# Minibinder variants against a Tram-like protein

Tram-like protein target: MNNFNDYLQKHKLFLQIFDLSKLTRKKNLICHTTQNHLIFQYTGKTRFLLKDALNLKELSEKILSSEEKILILHTNAPLCSKAKNYLINEGFLIL

Starting minibinder: SQRAVLKYALNAVNAADDMSIKELRNIIDDLKRILKTMSFEPRIRQLIEAHVDILEFLLEEKENQ

Co-folded model of the target and the binder:
């Protein structure tokens, strides 16, 4: 499996870690930014559910405010179809 | 519209896994032609181009499988 993070390194994109600790208590979510991307990595093993997708969209809005970036969710965990459909409709790329 | 092209690119990224190599190449070529022939606000152009970069990565992955 190829990794989107490898894509970013190959293209020399500047990744910054975004500290989520003041916005969420979740410890299984990592956030990076570039000029054009807001990237969430879900590191948990449990199925990513619709409630998680709703929370993720809300979190992205708090981070970006009025700024526009490509929203990305990356996960190796099972992704509920309702969660996937919601995120795609809200403008996320699932990589 | 400009936003419609951005949406088209987003949808292509999310559907790319289900596409053939030929289909994915055709979409990338479509987007590059659109970028060459239409006028875009600079930020929207940047975002469309960033989606094309992701599509090219996904194409390379398919070609190496």
């Amino acid at each position: 499996m190829n990794n989107f993070n490898d894509y970013l390194q190959k293209h020399k994109l500047f990744l910054q870690i975004f500290d989520l600790s003041k916005l969420t208590r979740k410890k299984n979510l990592i956030c990076h930014t570039t000029q054009n991307h807001l990237i969430f990595q879900y590191t948990g093993k449990t199925r990513f559910l619709l409630k998680d997708a709703l929370n993720l969209k809300e979190l992205s809005e708090k981070i970006l405010s009025s700024e526009e970036k490509i929203l990305i969710l990356h996960t190796n965990a099972p992704l509920c179809s309702k969660a996937k459909n919601y995120l795609i409709n809200e403008g996320f790329l699932i990589l | 519209s400009q936003r419609a092209v951005l949406k088209y690119a987003l949808n292509a990224v999310n559907a790319a896994d289900d596409m053939s190599i030929k289909e994915l190449r055709n979409i990338i070529d479509d987007l590059k032609r659109i970028l060459k022939t239409m006028s875009f606000e600079p930020r929207i152009r940047q975002l469309i181009e960033a989606h094309v970069d992701i599509l090219e990565f996904l194409l390379e992955e398919k070609e190496n499988q």

Helix 3 of the 65-residue binder runs from the target's Gln35, Asn36 and Glu68 loops, past Ile70, to helical Phe4, Tyr7 and Lys10. Binder helix 1 reaches target Glu68 and the region around Leu93. All structures, gains, losses and ties described here are computed estimates, not measurements.

Each variant is compared with the parent sequence, the best design up to that point. Replacements are always in the binder, and their contact partners in the target.

## The Glu68 loop and the target's N-terminus

The first variant, p.Leu47Arg/p.Glu61Asp, changes a leucine resting on Glu68 and a glutamate grazing Asn3. It is likely a major setback, and no reliable complex emerges. Arginine may fit poorly in leucine's place, despite the nearby acid.

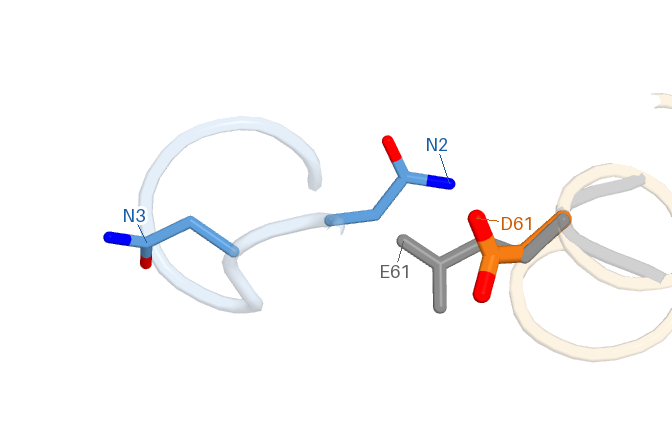
Replacement p.Glu61Asp on the parent pose near Asn2 and Asn3, with the old side chain gray, the new one orange and target residues blue. Dashes in these pictures mark polar contacts in a single prediction; the discussion ignores those that don't recur across predictions.

In p.Lys7Arg/p.Phe57Gln, the original lysine only brushes Asn89, while the phenylalanine lies against Asn3, Phe4 and Tyr7. The target is expected to be bound far worse. The binder's placement becomes uncertain, plausibly because glutamine cannot cover aromatic neighbours as a ring does.

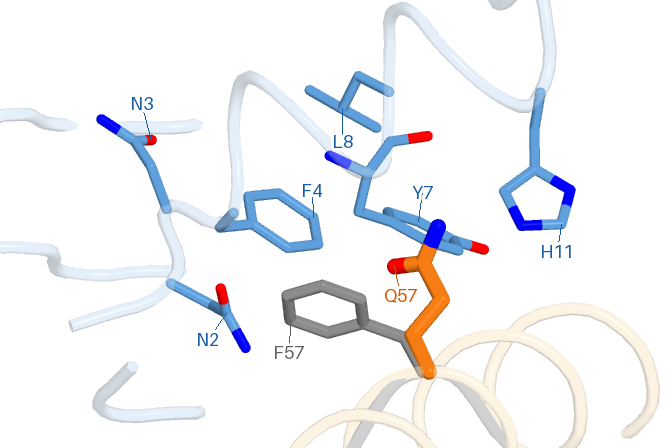
Replacement p.Phe57Gln on the parent pose, near target Asn3, Phe4 and Tyr7.

Arg3 forms a salt bridge with Glu68, and Ala50 touches Asn36. The binder with p.Arg3Tyr/p.Ala50Pro is predicted to underperform the parent sequence badly. It finds no dependable pose: tyrosine lacks the charge, and proline may distort helix 3.

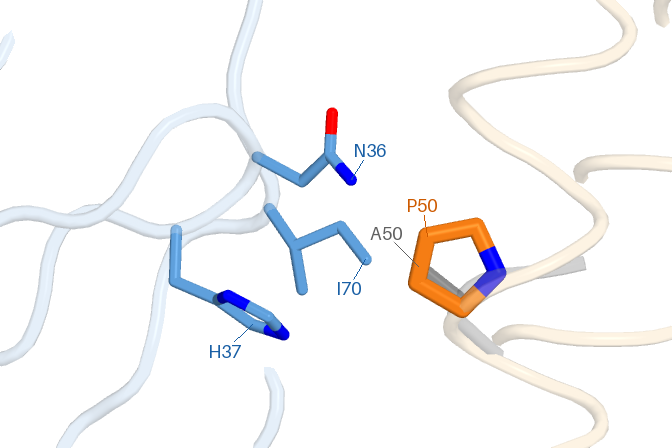
Replacement p.Ala50Pro on the parent pose, near target Asn36, His37 and Ile70.

## Around target Leu93 and Asn36

Leu10 sits against Gly91 and Leu93, and Asp53 against Tyr7. Introduced here, p.Leu10His/p.Asp53Thr is a predicted improvement and joins the parent sequence. His10 keeps leucine's partners, Thr53 adds Phe4, and binder Leu58 reaches Leu95, although binder Asn14 loses Ile88, Phe92 and Leu93. Uncharged threonine may suit the aromatic patch better, but the two effects cannot be separated.

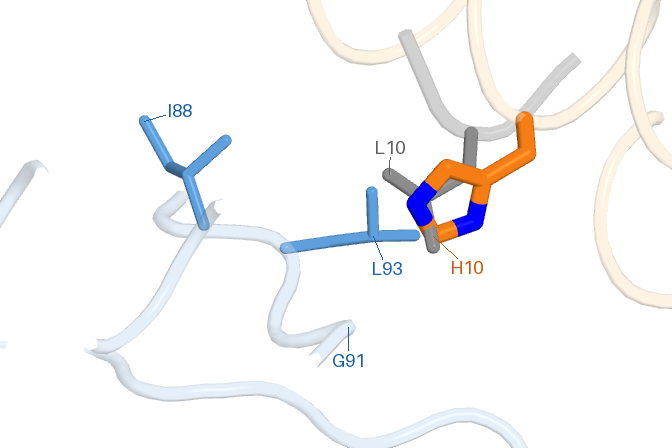
Replacement p.Leu10His beside target Ile88, Gly91 and Leu93.

Introduce p.Leu47Ile/p.Ala50Gln, at residues touching Glu68 and Asn36 respectively, and the result is a steep decline in computed binding. Ile47 meets Asn36 and Ile70, while Gln50 contacts Leu13 and His37 and hydrogen-bonds to Asn36. However, binder Arg43 loses its bond to Gln35, and binder Ile54 leaves Phe4, suggesting that added bulk displaces the helix.

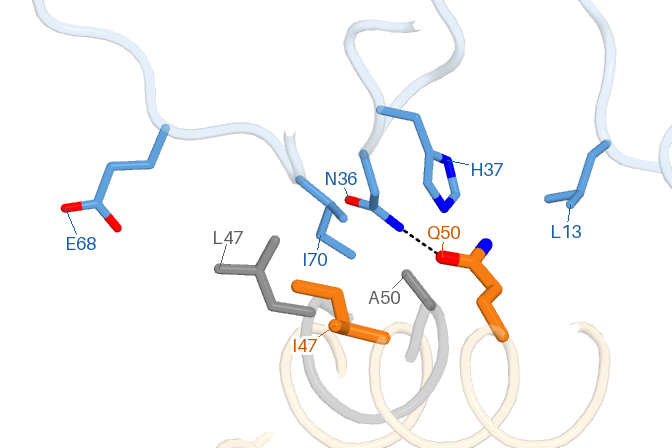
Replacements p.Leu47Ile/p.Ala50Gln among target Leu13, Asn36, His37, Glu68 and Ile70.

Arg43 hydrogen-bonds to Asn36 and to the Gln35 and Glu68 backbones, whereas Gln46 only skims Gln35 and Asn36. The variant p.Arg43Gln/p.Gln46Ile is likely a severe setback. Ile46 leans on Asn36, but Gln43 scarcely reaches Glu68. Glutamine probably lacks the length and hydrogen-bond donors to bridge both loops.

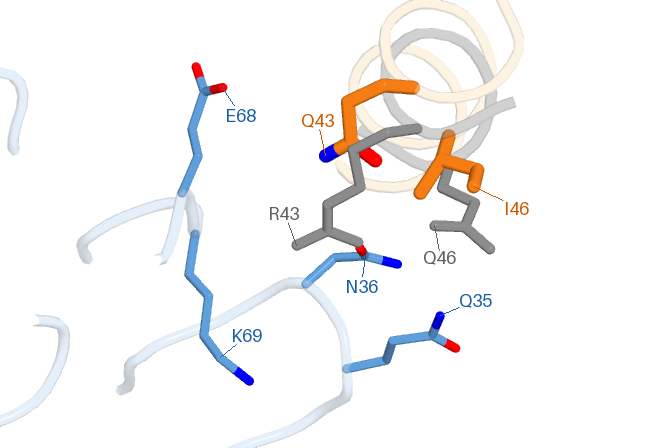
Replacements p.Arg43Gln/p.Gln46Ile near target Gln35, Asn36 and Glu68.

Lys7 now has no persistent partner, and Ala50 still touches Asn36. Following p.Lys7Arg/p.Ala50Gly, the target is expected to be bound better, and both replacements are carried forward. Arg7 also lacks a steady contact, but the Gly50 backbone hydrogen-bonds to His37, and the binder's Gln46 backbone to Asn36. Removing the methyl group may let the helix settle closer.

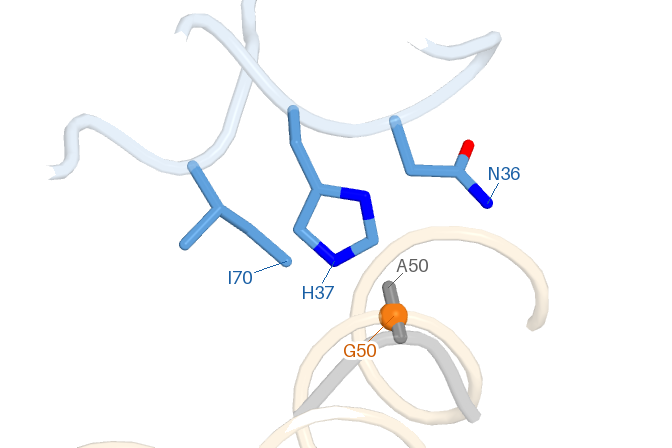
Replacement p.Ala50Gly beside target Asn36, His37 and Ile70.

## The target-facing side of binder helix 3

Thr53 contacts Phe4, and Ile54 nestles among Phe4, His37, Ile72 and Leu95. The binder with p.Thr53Val/p.Ile54Gly falls far short of the parent sequence in the prediction. No credible complex forms, probably because glycine empties a largely hydrophobic pocket.

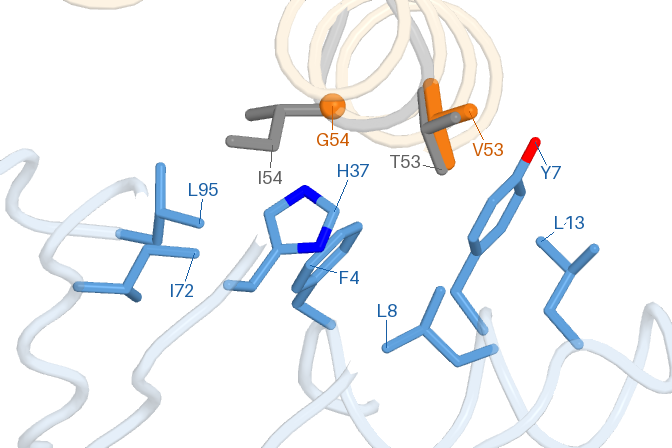
Replacements p.Thr53Val/p.Ile54Gly on the parent pose, near target Phe4, His37, Ile72 and Leu95.

At the residues engaging His37 and Phe4, p.Gly50Ala/p.Thr53Pro is a large setback for modelled binding. Ala50 keeps the His37 bond and touches Asn36, but Pro53 merely grazes Tyr7. The binder's Gln46 backbone bond, Ile54 contact with His37 and Glu60 salt bridge all disappear, consistent with proline disturbing the helix.

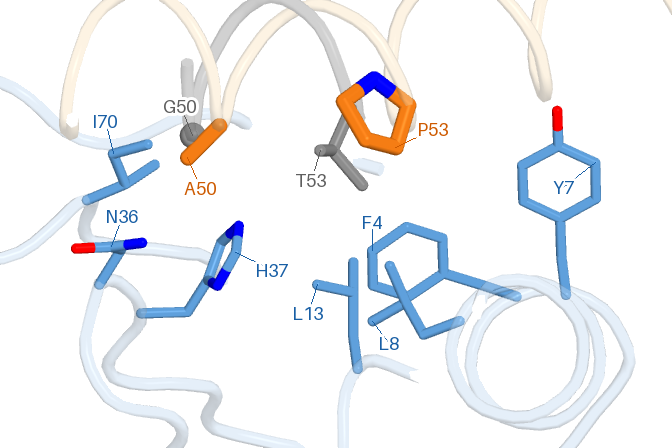
Replacements p.Gly50Ala/p.Thr53Pro near target Phe4, Tyr7, Asn36 and His37.

Gln46 hydrogen-bonds to Gln35 and Asn36, while Glu60 touches Tyr7 and pairs with Lys10. Introducing p.Gln46Glu/p.Glu60Ala gives no real shift in predicted binding, and the parent sequence stays. Glu46 preserves the bonds, while Ala60 hardly meets Tyr7, so the salt bridge appears dispensable.

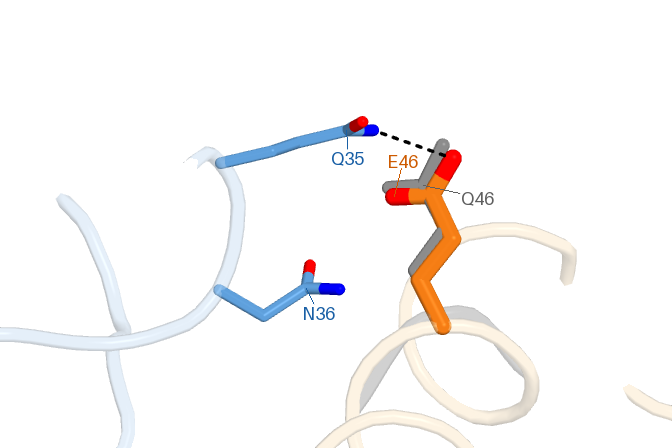
Replacement p.Gln46Glu beside target Gln35 and Asn36.

The variant p.Glu56Leu/p.Phe57Arg alters a marginal neighbour of Tyr7 and the ring covering Asn3, Phe4 and Tyr7. It is likely a major setback, with no trustworthy pose. Like glutamine, arginine may be too polar and flexible for position 57.

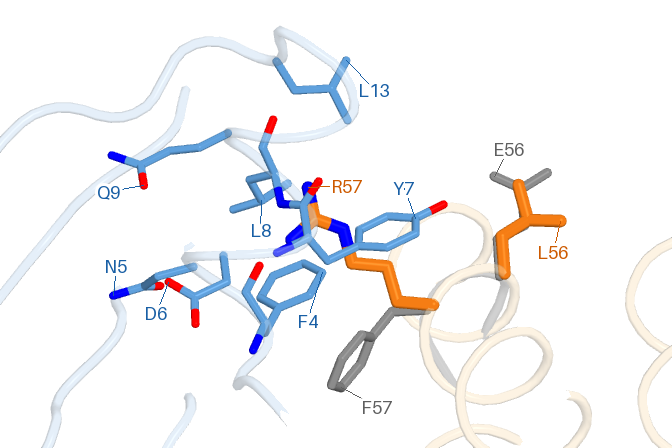
Replacements p.Glu56Leu/p.Phe57Arg on the parent pose, near target Phe4, Tyr7 and Leu8.

Following p.Gln46Glu/p.Gly50Ala, at the residues bonded to Gln35, Asn36 and His37, the target is predicted to be bound worse. Ala50 rests on Asn36, the hydrogen bonds at both positions vanish, and binder Ile54 trades His37 and Ile72 for Ile70. Since Glu46 is tolerated alongside Gly50, the methyl group is the likelier cause.

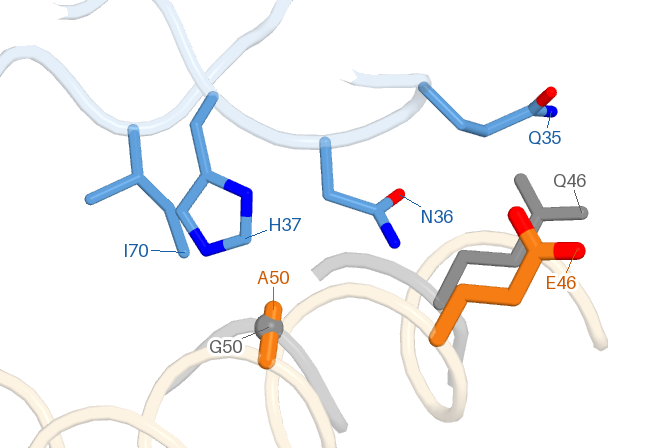
Replacements p.Gln46Glu/p.Gly50Ala near target Gln35, Asn36, His37 and Ile70.

Leu6 lightly brushes Glu68, and Gln46 holds Gln35 and Asn36. The binder with p.Leu6Ile/p.Gln46Glu roughly matches the parent sequence in computed binding and is not adopted. Ile6 has no lasting partner, and Glu46 keeps the bonds, probably because it shares glutamine's reach.

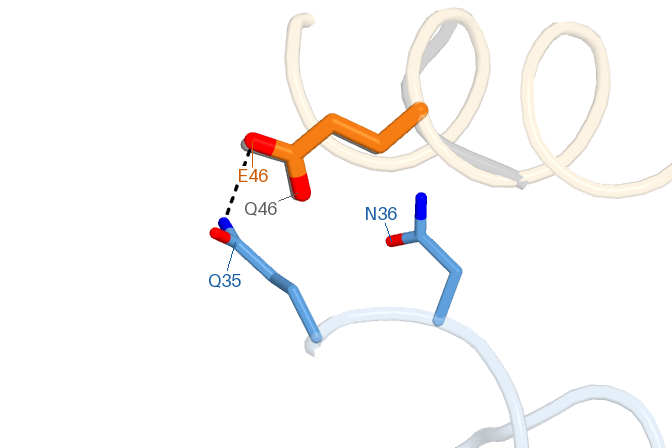
Replacement p.Gln46Glu next to target Gln35 and Asn36.

## The Leu93 and Tyr7 faces of the target

Val13 lies on Leu93, while Gln46 bonds to the Gln35–Asn36 loop. Here p.Val13Gln/p.Gln46Asp is a heavy setback for predicted binding, leaving the pose unresolved. Glutamine may suit Leu93 poorly, or aspartate may be too short to reach Gln35.

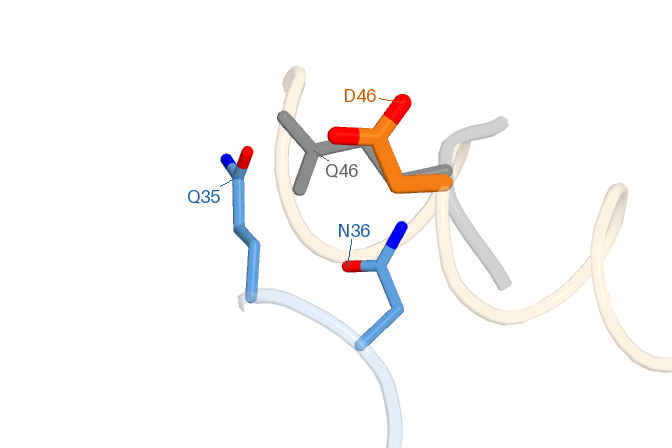
Replacement p.Gln46Asp on the parent pose, beside target Gln35 and Asn36.

Glu56 skims Tyr7, and Glu61 skims Met1 and Asn2. Introduce p.Glu56Ser/p.Glu61Leu and modelled binding hardly shifts, so the parent sequence remains. Ser56 and Leu61 only graze Tyr7 and Asn2 respectively, suggesting permissive rim positions.

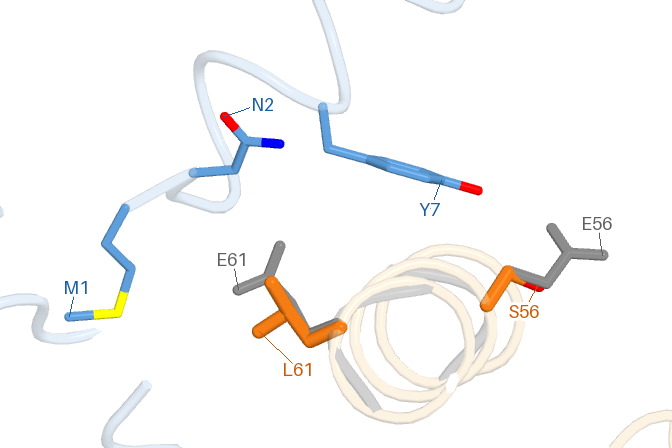
Replacements p.Glu56Ser/p.Glu61Leu near target Met1, Asn2 and Tyr7.

The variant p.Gly50Ala/p.Thr53Arg changes residues that engage His37 and Phe4, and is likely a setback. Ala50 meets Asn36, Arg53 lies on Tyr7 and Leu13, and binder Ile54 again swaps His37 and Ile72 for Ile70. That recurring shift suggests crowding by alanine, though arginine may contribute.

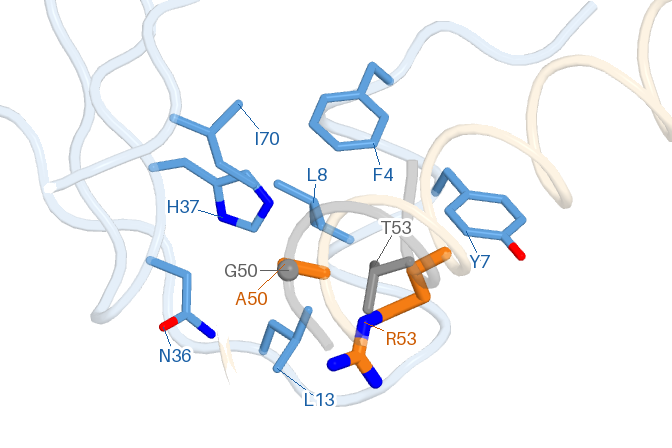
Replacements p.Gly50Ala/p.Thr53Arg near target Phe4, Tyr7, Leu13, Asn36 and His37.

His51 contacts Ile70, and Thr53 contacts Phe4. Following p.His51Ile/p.Thr53Gly, weaker binding is expected. Ile51 retains Ile70, but Gly53 scarcely touches Tyr7, and the backbone bonds from binder Gln46 and Gly50 are lost. The helix may have shifted, and restored contacts at binder Asn14 do not compensate.

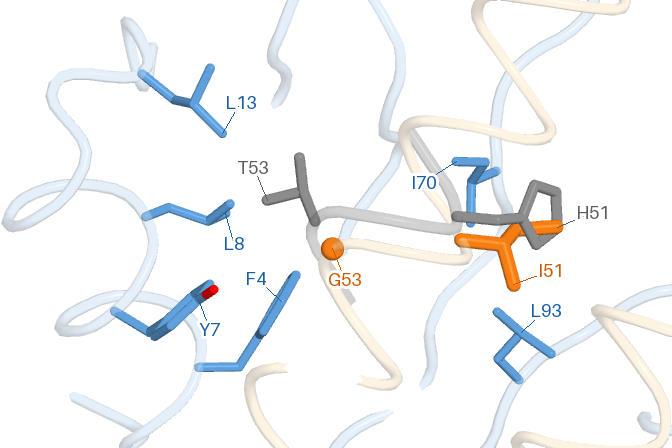
Replacements p.His51Ile/p.Thr53Gly near target Phe4, Tyr7 and Ile70.

Val13 covers Leu93, and Phe57 covers Asn3, Phe4 and Tyr7. The binder with p.Val13Asn/p.Phe57Asp is predicted to underperform the parent sequence by a wide margin. Its position cannot be established, plausibly because both replacements set polar groups against hydrophobic surface.

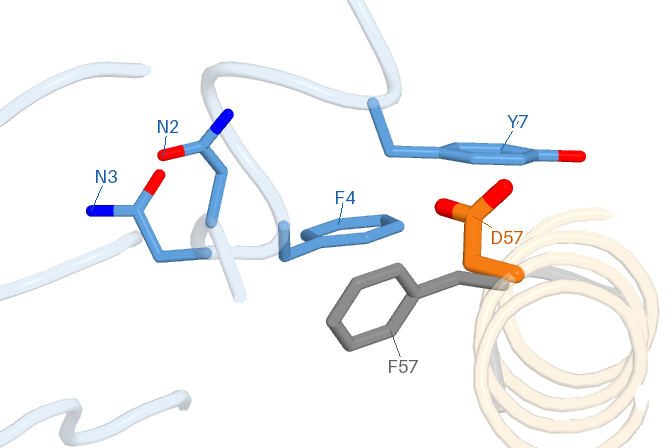
Replacement p.Phe57Asp on the parent pose, near target Asn3, Phe4 and Tyr7.

## The interface as a whole

The best design carries p.Lys7Arg/p.Leu10His/p.Ala50Gly/p.Asp53Thr. It has a confidently modelled interface and is predicted to bind far better than the starting minibinder.

Final sequence: SQRAVLRYAHNAVNAADDMSIKELRNIIDDLKRILKTMSFEPRIRQLIEGHVTILEFLLEEKENQ

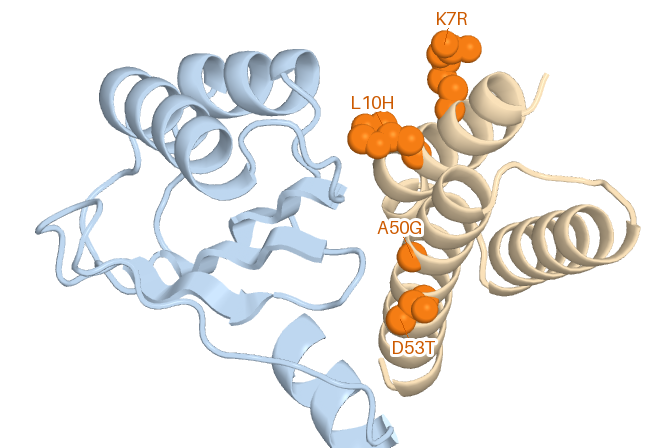
The final complex, with the target pale blue, the binder pale orange and side chains differing from the start as orange spheres.

Because replacements come in pairs, individual roles remain inferences. The predictions favor a hydrophobic centre, with binder Ile54 among target Phe4, His37, Ile72 and Leu95, binder Phe57 over Phe4 and Tyr7, and binder Val13 on Leu93. They favor glycine at binder position 50, apparently allowing close backbone approach to His37, with threonine at 53 and histidine at 10 as a pair. Facing the target's Gln35 and Glu68 loops, the binder does best keeping Arg3, Arg43, Leu47 and glutamine or glutamate at 46.

Binder positions 6, 56, 60 and 61 appear to tolerate change. The predictions disfavor added bulk at 50, proline within helix 3, loss of the side chain at 54, and polar replacements at 13 or 57.